A binder for this site had to cover nonpolar side chains spread over helices and loops while also satisfying the amides and backbone groups beside them. Burying the first is favorable, but burying the second without hydrogen-bond partners carries a cost. The target was a bacterial FAS1-like dehydratase domain-containing protein, and the binder a 77-residue minibinder.

Target sequence: MPETNADIPQQVLDLIGKHQYEEETEFEIEMGYVYNTLAAVQNANPLYWDKSFAEQVVGAQIAPPTMLSVWFRPHYWSPGFEGERTALQSHFDMKRIMELPEAIIGGNESIFGVPVKMGDKLRTYQVLTSVSEVKKTRVGTGRFWVIEVHCFNQHDEHVGTDIYNCFGYRRPAQ

Starting binder: GEYVISEGNKRLFEYFEKQSKKRGLTFDEFRRRVAEKAIELNGLPEDDPKSQRIADRYFGSAFNPDEQVNLSRLLRQ

A model of the two together, with the target as the first chain:
């Protein structure tokens, strides 16, 4: 395990700021994606529920900005698929490269841009933005790293960014 | 002084303000129309003070994800 900032592998330093794991939505966004989410939390906002009204006041029916983290949830199975699909692959890469087998993904923060509109196609990529110095904590010794997931629409307008604060670590010796 | 919009919501607020002004609404008129439409969609009586309190609360939260309020939960209070 790298034990100091001088021990951070060049491979990791080279990843900072690089766009990884670019994906696109397979289909255009439509209200079928949205209605179950709205109903589950009983969100009554007319910009989501009333197309005619939303078009009159903001030009389009929109999805809740808080769905930012769900548009790219992996489909873990499809006919003929034998592989494994994993969200936030940059995090698992860091665990492997840094040899930190335990992990906690802490709370996330969201930055919202233009809302998702019906008919949009979305793109996303992941960016490692920082790696901390070695930290000793009650759960173990490791490092924090920050991964951002950026989302854009088909017009290259920023839809939003999720910011994940991750801690990779080894448990204390018994 | 002015209330500070959180950094994460700033561009979203600017979007709604720009799009509503493009359609001939001041931002306050836009927010009021959203609240009135919410009252209508939920079948609330327009003259009941409870309806207006719910709309006023929802008016403030409809454009700020950090302050979103579940309308049905408010109706049960």
């Amino acid at each position: 395990m790298p034990e100091t900032n001088a021990d951070i592998p060049q491979q990791v330093l080279d990843l900072i700021g690089k766009h990884q794991y670019e994906e696109e939505t397979e289909f255009e966004i439509e209200m079928g994606y949205v209605y179950n989410t709205l109903a589950a939390v009983q969100n009554a906002n007319p910009l989501y529920w009333d197309k005619s009204f939303a078009e009159q006041v903001v030009g389009a029916q929109i999805a809740p900005p808080t769905m930012l983290s769900v548009w790219f949830r992996p489909h873990y199975w499809s006919p003929g698929f034998e592989g494994e699909r994993t969200a936030l692959q940059s995090h698992f890469d860091m665990k492997r490269i840094m040899e930190l087998p335990e992990a906690i993904i802490g709370g996330n923060e969201s930055i919202f841009g233009v809302p998702v509109k019906m008919g949009d196609k979305l793109r996303t990529y992941q960016v490692l933005t920082s790696v901390s110095e070695v930290k000793k904590t009650r759960v173990g010794t490791g490092r924090f790293w920050v991964i951002e997931v950026h989302c854009f629409n088909q017009h290259d307008e920023h839809v939003g960014t999720d910011i994940y604060n991750c801690f990779g670590y080894r448990r204390p010796a018994q | 002084g002015e209330y500070v919009i959180s950094e994460g919501n700033k561009r979203l607020f600017e979007y709604f303000e720009k799009q509503s002004k493009k359609r001939g609404l001041t931002f306050d008129e836009f927010r009021r129309r959203v609240a009135e439409k919410a009252i209508e969609l939920n079948g609330l009586p327009e003259d009941d003070p409870k309806s207006q309190r719910i709309a006023d609360r929802y008016f403030g939260s409809a454009f700020n994800p950090d302050e979103q309020v579940n309308l049905s939960r408010l109706l049960r209070q």

All structures were computed, and the effect of each swap was inferred from the predicted interface rather than measured. Each trial was built on, and compared with, the best design so far, called the incumbent.

The first trial, p.Arg11Glu, reversed a charge in binder helix 1, where the arginine hydrogen-bonded to target His158. The interface was predicted to become weaker. The binder shifted, Glu11 lay against target Ser110 and Phe112, and both the His158 bond and a backbone hydrogen bond from binder Gly8 to Phe112 disappeared. Losing these anchors probably explained the decline.

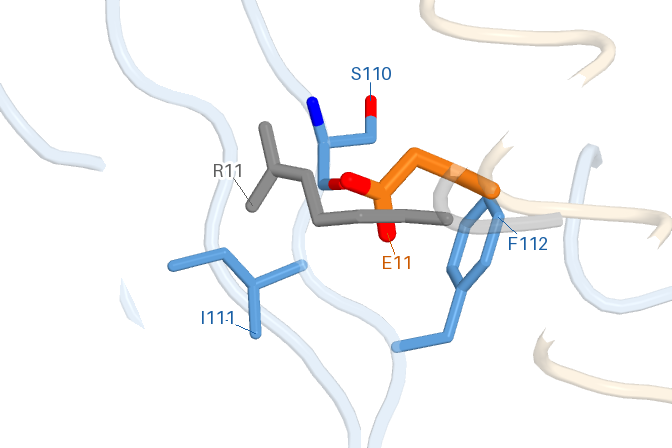
The p.Arg11Glu swap near target Ser110, Ile111 and Phe112, with the old side chain gray, the new one orange and target residues blue. Only one of the repeated predictions is pictured each time, with dashes for its possible hydrogen bonds; only those that persist from model to model count as bonds in the text.

Next, p.Tyr15Trp enlarged a helix 1 ring that rested on target Val114 and Pro115. The model suggested enhanced recognition of the target. Trp15 kept those partners and also reached target Val58, so the broader indole probably bridged nonpolar patches that tyrosine could not span. Binder Leu71 also gained a backbone hydrogen bond with target Gln42. This variant became the incumbent.

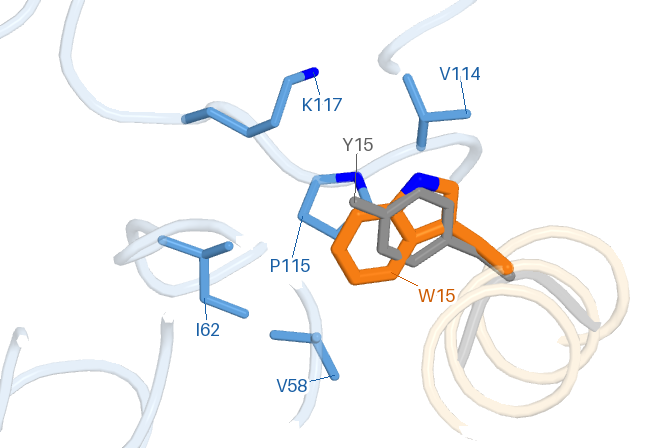
The p.Tyr15Trp swap among target Val58, Val114 and Pro115.

In helix 2, p.Val34Phe replaced a valine touching target Pro46 and Phe53. The variant was flagged as probably far looser than the incumbent. No reliable binding arrangement emerged, and a plausible inference was that the ring exceeded the available space.

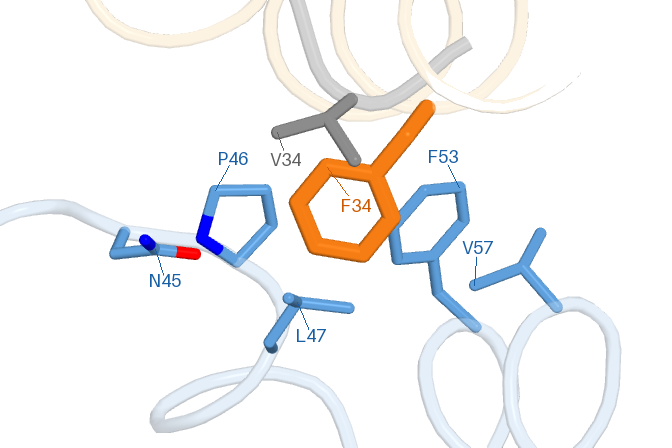
The p.Val34Phe swap overlaid near target Pro46, Leu47 and Phe53.

The following trial combined p.Gly8Lys and p.Arg11Glu in helix 1. Gly8 had made its backbone bond with target Phe112, and Arg11 its bond to target His158. Predicted binding improved, and both swaps entered the incumbent. Lys8 retained the backbone bond and laid its side chain along target Ser110 and Ile111, while Glu11 touched target Gly113 and hydrogen-bonded to His158. Lysine may have steadied the helix through added contact or attraction to the glutamate one turn away. It was never tested alone, however, and Trp15 had arrived since the first trial, so neither swap could take sole credit.

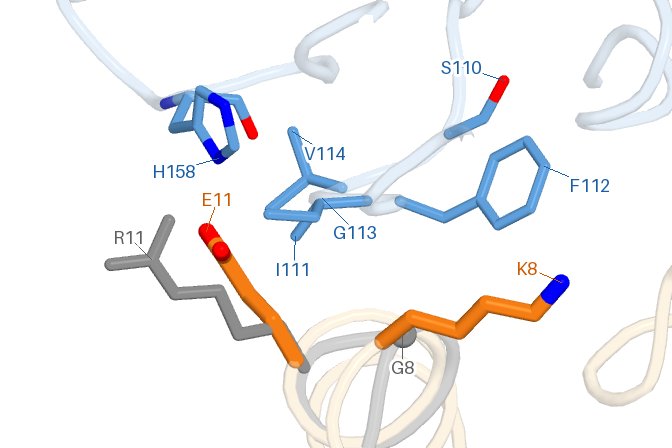
The p.Gly8Lys and p.Arg11Glu swaps beside target Ser110, Ile111, Phe112 and His158.

Then p.Ala38Leu was paired with p.Gln68Asp. Binder Ala38, in helix 2, touched target Pro46, while the loop residue Gln68, initially bonded to target Asn43, now had no consistent partner. Modelled binding was much worse. The binder moved, and neither new side chain held a lasting contact. Leucine may have crowded the Pro46 surface, although this trial could not separate the swaps.

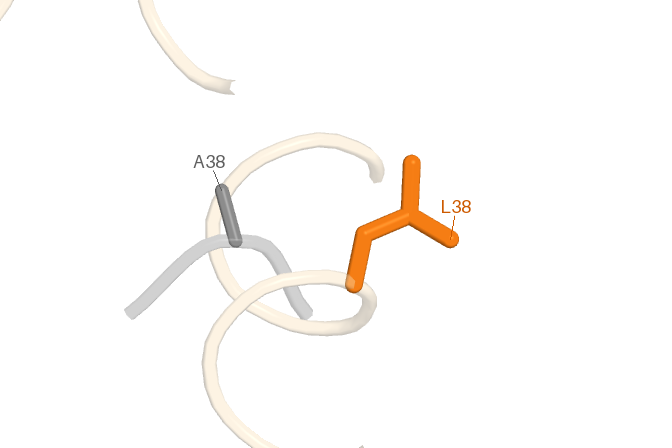
The p.Ala38Leu swap, with no target residue near enough to be drawn.

The swap p.Val34Phe returned on the updated incumbent, where the valine touched only target Phe53. The predicted interface became far weaker. Again no dependable complex formed, reinforcing the inference that space was limited.

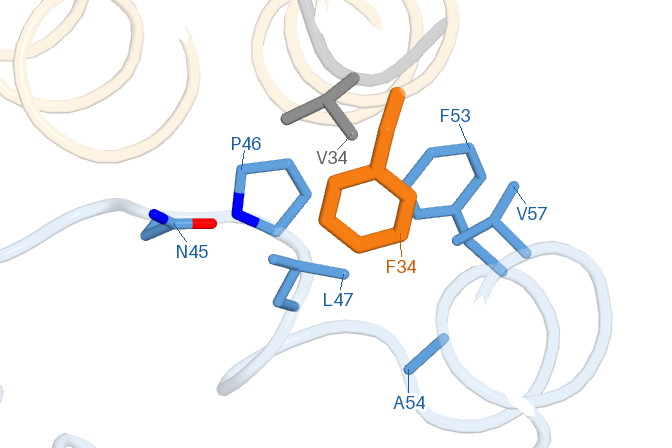
The p.Val34Phe swap overlaid near target Pro46, Phe53 and Val57.

In helix 3, p.Ala62Ser added a hydroxyl to a residue that grazed target Asn45, Leu47, Tyr48 and Pro65. The model indicated hindered recognition. Ser62 made a hydrogen bond involving backbone with Asn45, but binder Tyr58 and Val69 lost contact with target Asn43. The new bond may not have repaid the cost of confining a polar group there.

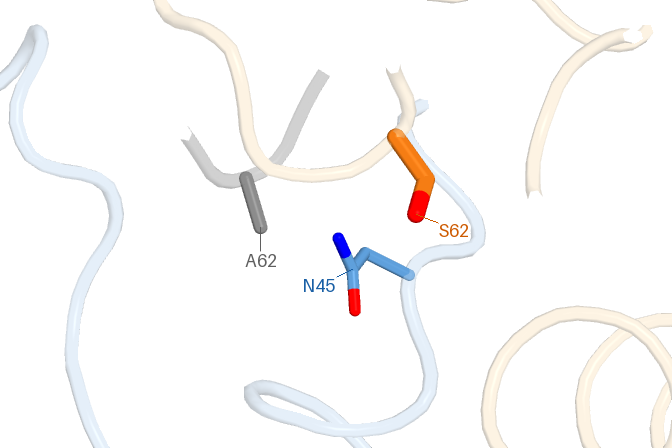
The p.Ala62Ser swap next to target Asn45.

Applied alone, p.Gln68Asp changed the loop glutamine that lacked a regular target partner. It registered as probably looser than the incumbent. Asp68 found no steady partner either, and binder Asn70 lost its hydrogen bond to the backbone of target Val41, suggesting an indirect disturbance of the loop. The milder decline also implied that Leu38 had contributed to the earlier pair's large one.

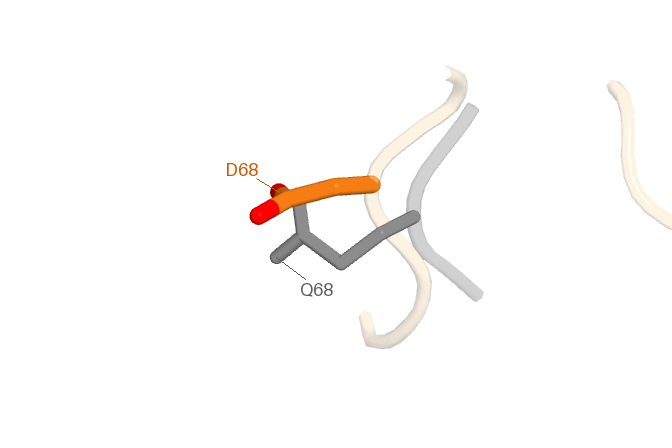
The p.Gln68Asp swap, with no target residue within drawing range.

The swap p.Leu41Met altered a helix 2 leucine lying against target Pro46 and Trp49. Binding was computed to be impaired. Methionine kept both partners, but binder Phe16 and Tyr58 lost contacts elsewhere. Branched leucine may have seated the helix better than a more flexible chain.

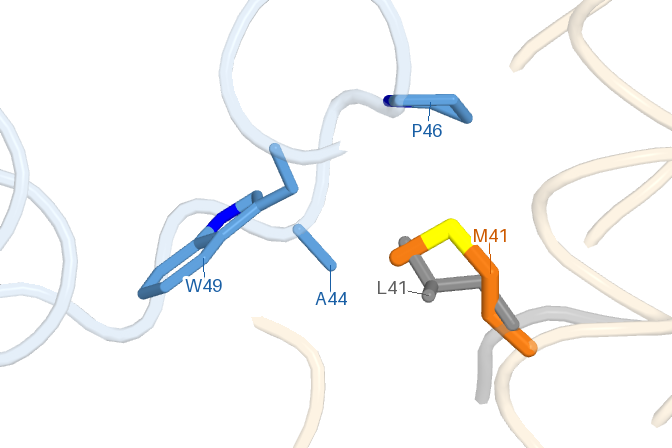
The p.Leu41Met swap beside target Pro46 and Trp49.

Another trial joined p.Ala62Ser, at the alanine lightly touching the region around target Asn45, with p.Gln68Asp, at the unpartnered loop glutamine. Expected binding was far worse. Ser62 held no stable contact, and Asp68 only brushed target Val41 and Asn43. Each swap had been unfavorable alone, and their costs appeared to accumulate.

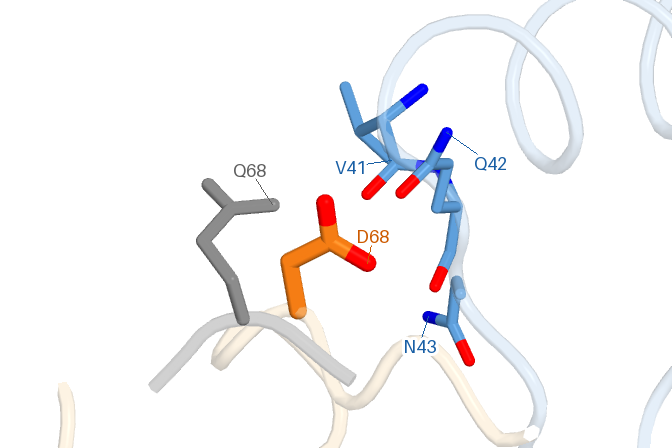
The p.Gln68Asp swap near target Val41, Gln42 and Asn43.

Back in helix 1, p.Phe16Leu removed a ring nestled among target Leu47, Val58, Ile62 and Pro115. The modelled interface grew weaker. Leu16 only skimmed Leu47 and Val58, so it probably left this hydrophobic hollow underfilled.

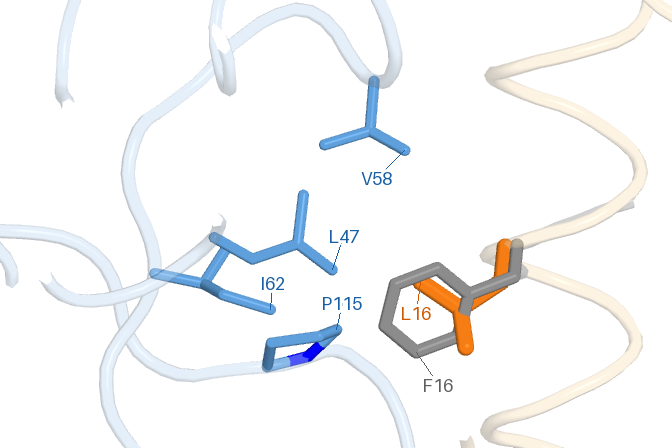
The p.Phe16Leu swap among target Leu47, Val58, Ile62 and Pro115.

Together, p.Val34Phe and p.Ala38Leu enlarged helix 2 residues that touched target Phe53 and Pro46, respectively. The model suggested severely hindered recognition. No credible placement was found, but Phe34 alone had done the same, so the result said little about Leu38.

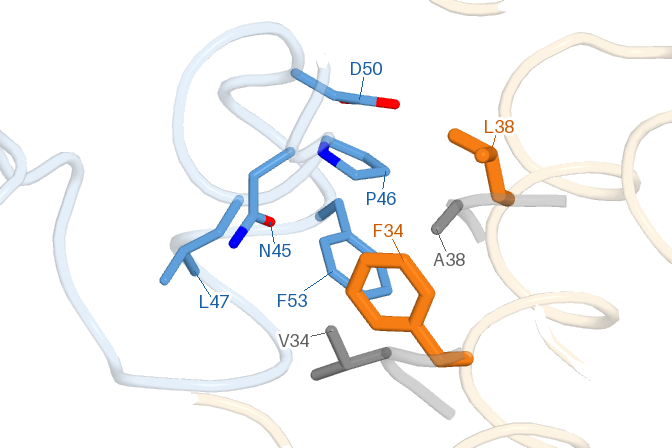
The p.Val34Phe and p.Ala38Leu swaps near target Pro46, Asp50 and Phe53.

The swap p.Ser20Leu, at a helix 1 serine just reaching target Val57, came with p.Gln68Asp, at the loop glutamine without a steady contact. The pair was judged probably looser than the incumbent. Leu20 merely grazed Val57 and Val58, whereas Asp68 now hydrogen-bonded to target Asn45 and Tyr48. Binder Phe16, however, lost target Ile62 and Pro115, and binder Leu41 lost target Trp49. The polar gains may have come at the expense of nonpolar packing.

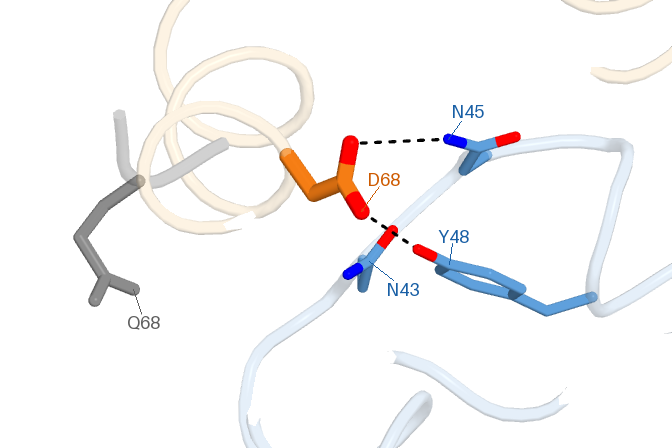
The p.Gln68Asp swap beside target Asn43, Asn45 and Tyr48.

With p.Phe16Val, a small branched group replaced the ring that contacted target Leu47, Val58, Ile62 and Pro115. Predicted binding was impaired. Val16 made only slight contact with Val58, and like leucine it seemed too small for the hollow.

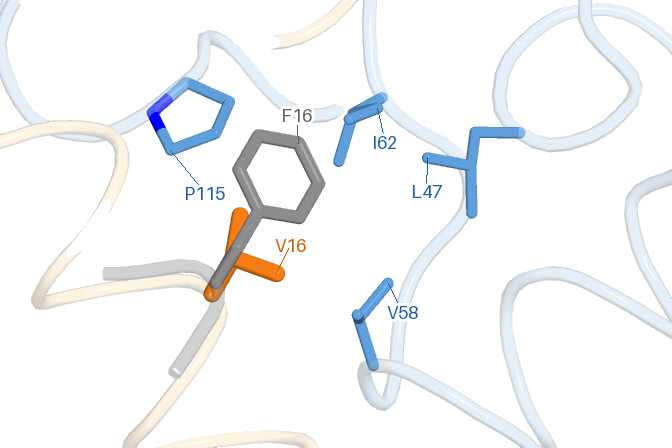
The p.Phe16Val swap among target Leu47, Val58, Ile62 and Pro115.

The swap p.Arg23Phe replaced a helix 1 arginine that lay along target Val57, Val58 and Gly59. Computed binding was much worse. Phe23 touched the same residues, so its own contacts did not explain the large drop. Binder Leu41 and Tyr58 lost some of theirs, perhaps because the rigid ring altered how the binder sat.

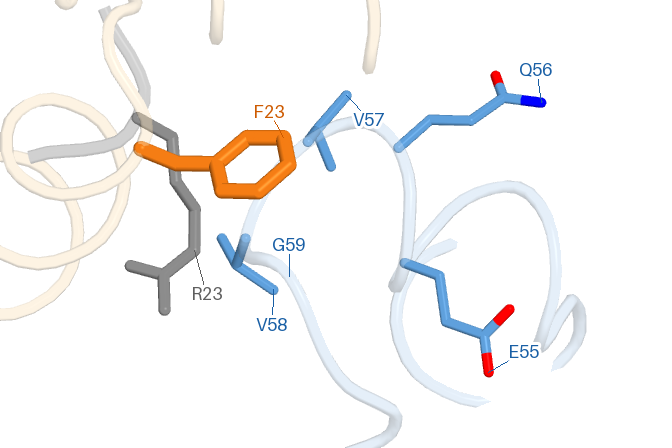
The p.Arg23Phe swap against target Val57, Val58 and Gly59.

The swap p.Lys8Arg kept the charge of a helix 1 residue that touched target Ser110 and Ile111 and shared a backbone bond with Phe112. The interface was predicted to weaken. Arg8 preserved the bond and the Ile111 contact but lost Ser110, suggesting that its broad guanidinium fitted this strand less well.

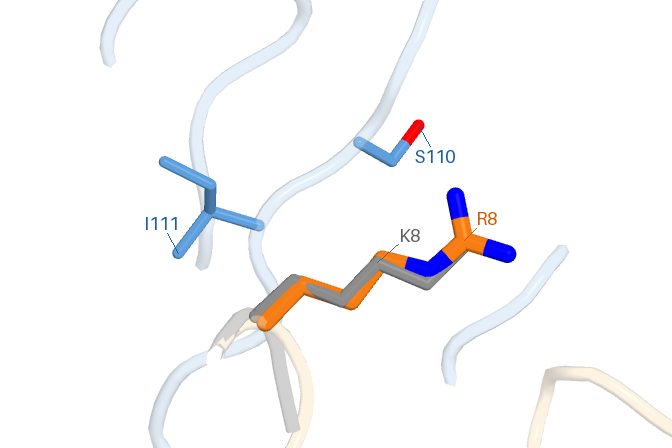
The p.Lys8Arg swap beside target Ser110 and Ile111.

The swap p.Trp15Tyr restored the original residue in place of the indole spanning target Val58, Val114 and Pro115. The model pointed to greatly hindered recognition. Tyr15 kept Val114 and Pro115 but lost Val58, mirroring the forward swap and supporting the inference that tryptophan's reach mattered.

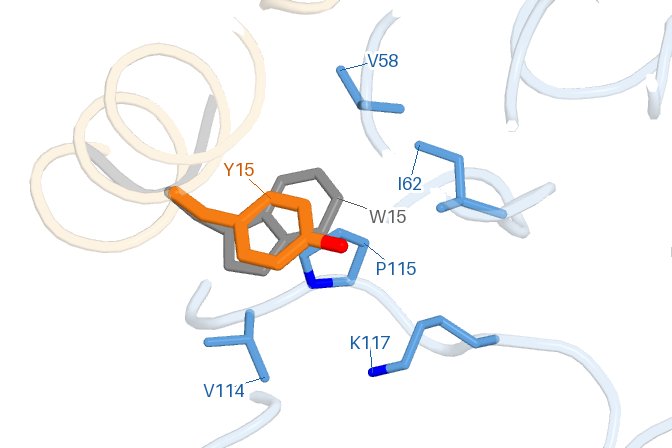
The p.Trp15Tyr swap among target Val58, Val114 and Pro115.

The best design overall carried p.Gly8Lys, p.Arg11Glu and p.Tyr15Trp. Its interface was confidently modelled and predicted to be far better than that of the starting binder.

Final binder: GEYVISEKNKELFEWFEKQSKKRGLTFDEFRRRVAEKAIELNGLPEDDPKSQRIADRYFGSAFNPDEQVNLSRLLRQ

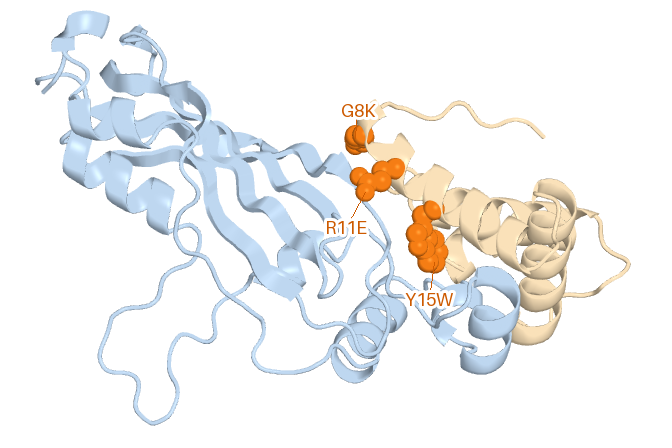
The whole final complex, with the target pale blue, the binder pale orange and the changed side chains as orange spheres.

For this target, the predictions favored large aromatic side chains on binder helix 1: Trp15 to bridge target Val58, Val114 and Pro115, and Phe16 to fill the hollow lined by target Leu47, Val58, Ile62 and Pro115. They preferred lysine to arginine at binder position 8, with its backbone bond to target Phe112 intact, and accepted Glu11 opposite target His158 in the company of Lys8 and Trp15. Flexible, charged Arg23 was preferred to a ring beside target Val57.

Along binder helix 2, they favored compact Val34 and branched Leu41 against target Phe53, Pro46 and Trp49, and more tentatively a small Ala38. The modelled interface also included a salt bridge from binder Lys37 to target Asp50, and hydrogen bonds from binder Tyr58 and Asn70 to Ser72 onto the target stretch from Val41 to Asn45, though none of these binder residues was varied. The predictions disfavored smaller residues at binder positions 15 and 16, added bulk at 34, a hydroxyl at 62 and aspartate at 68, even when the last two formed new hydrogen bonds.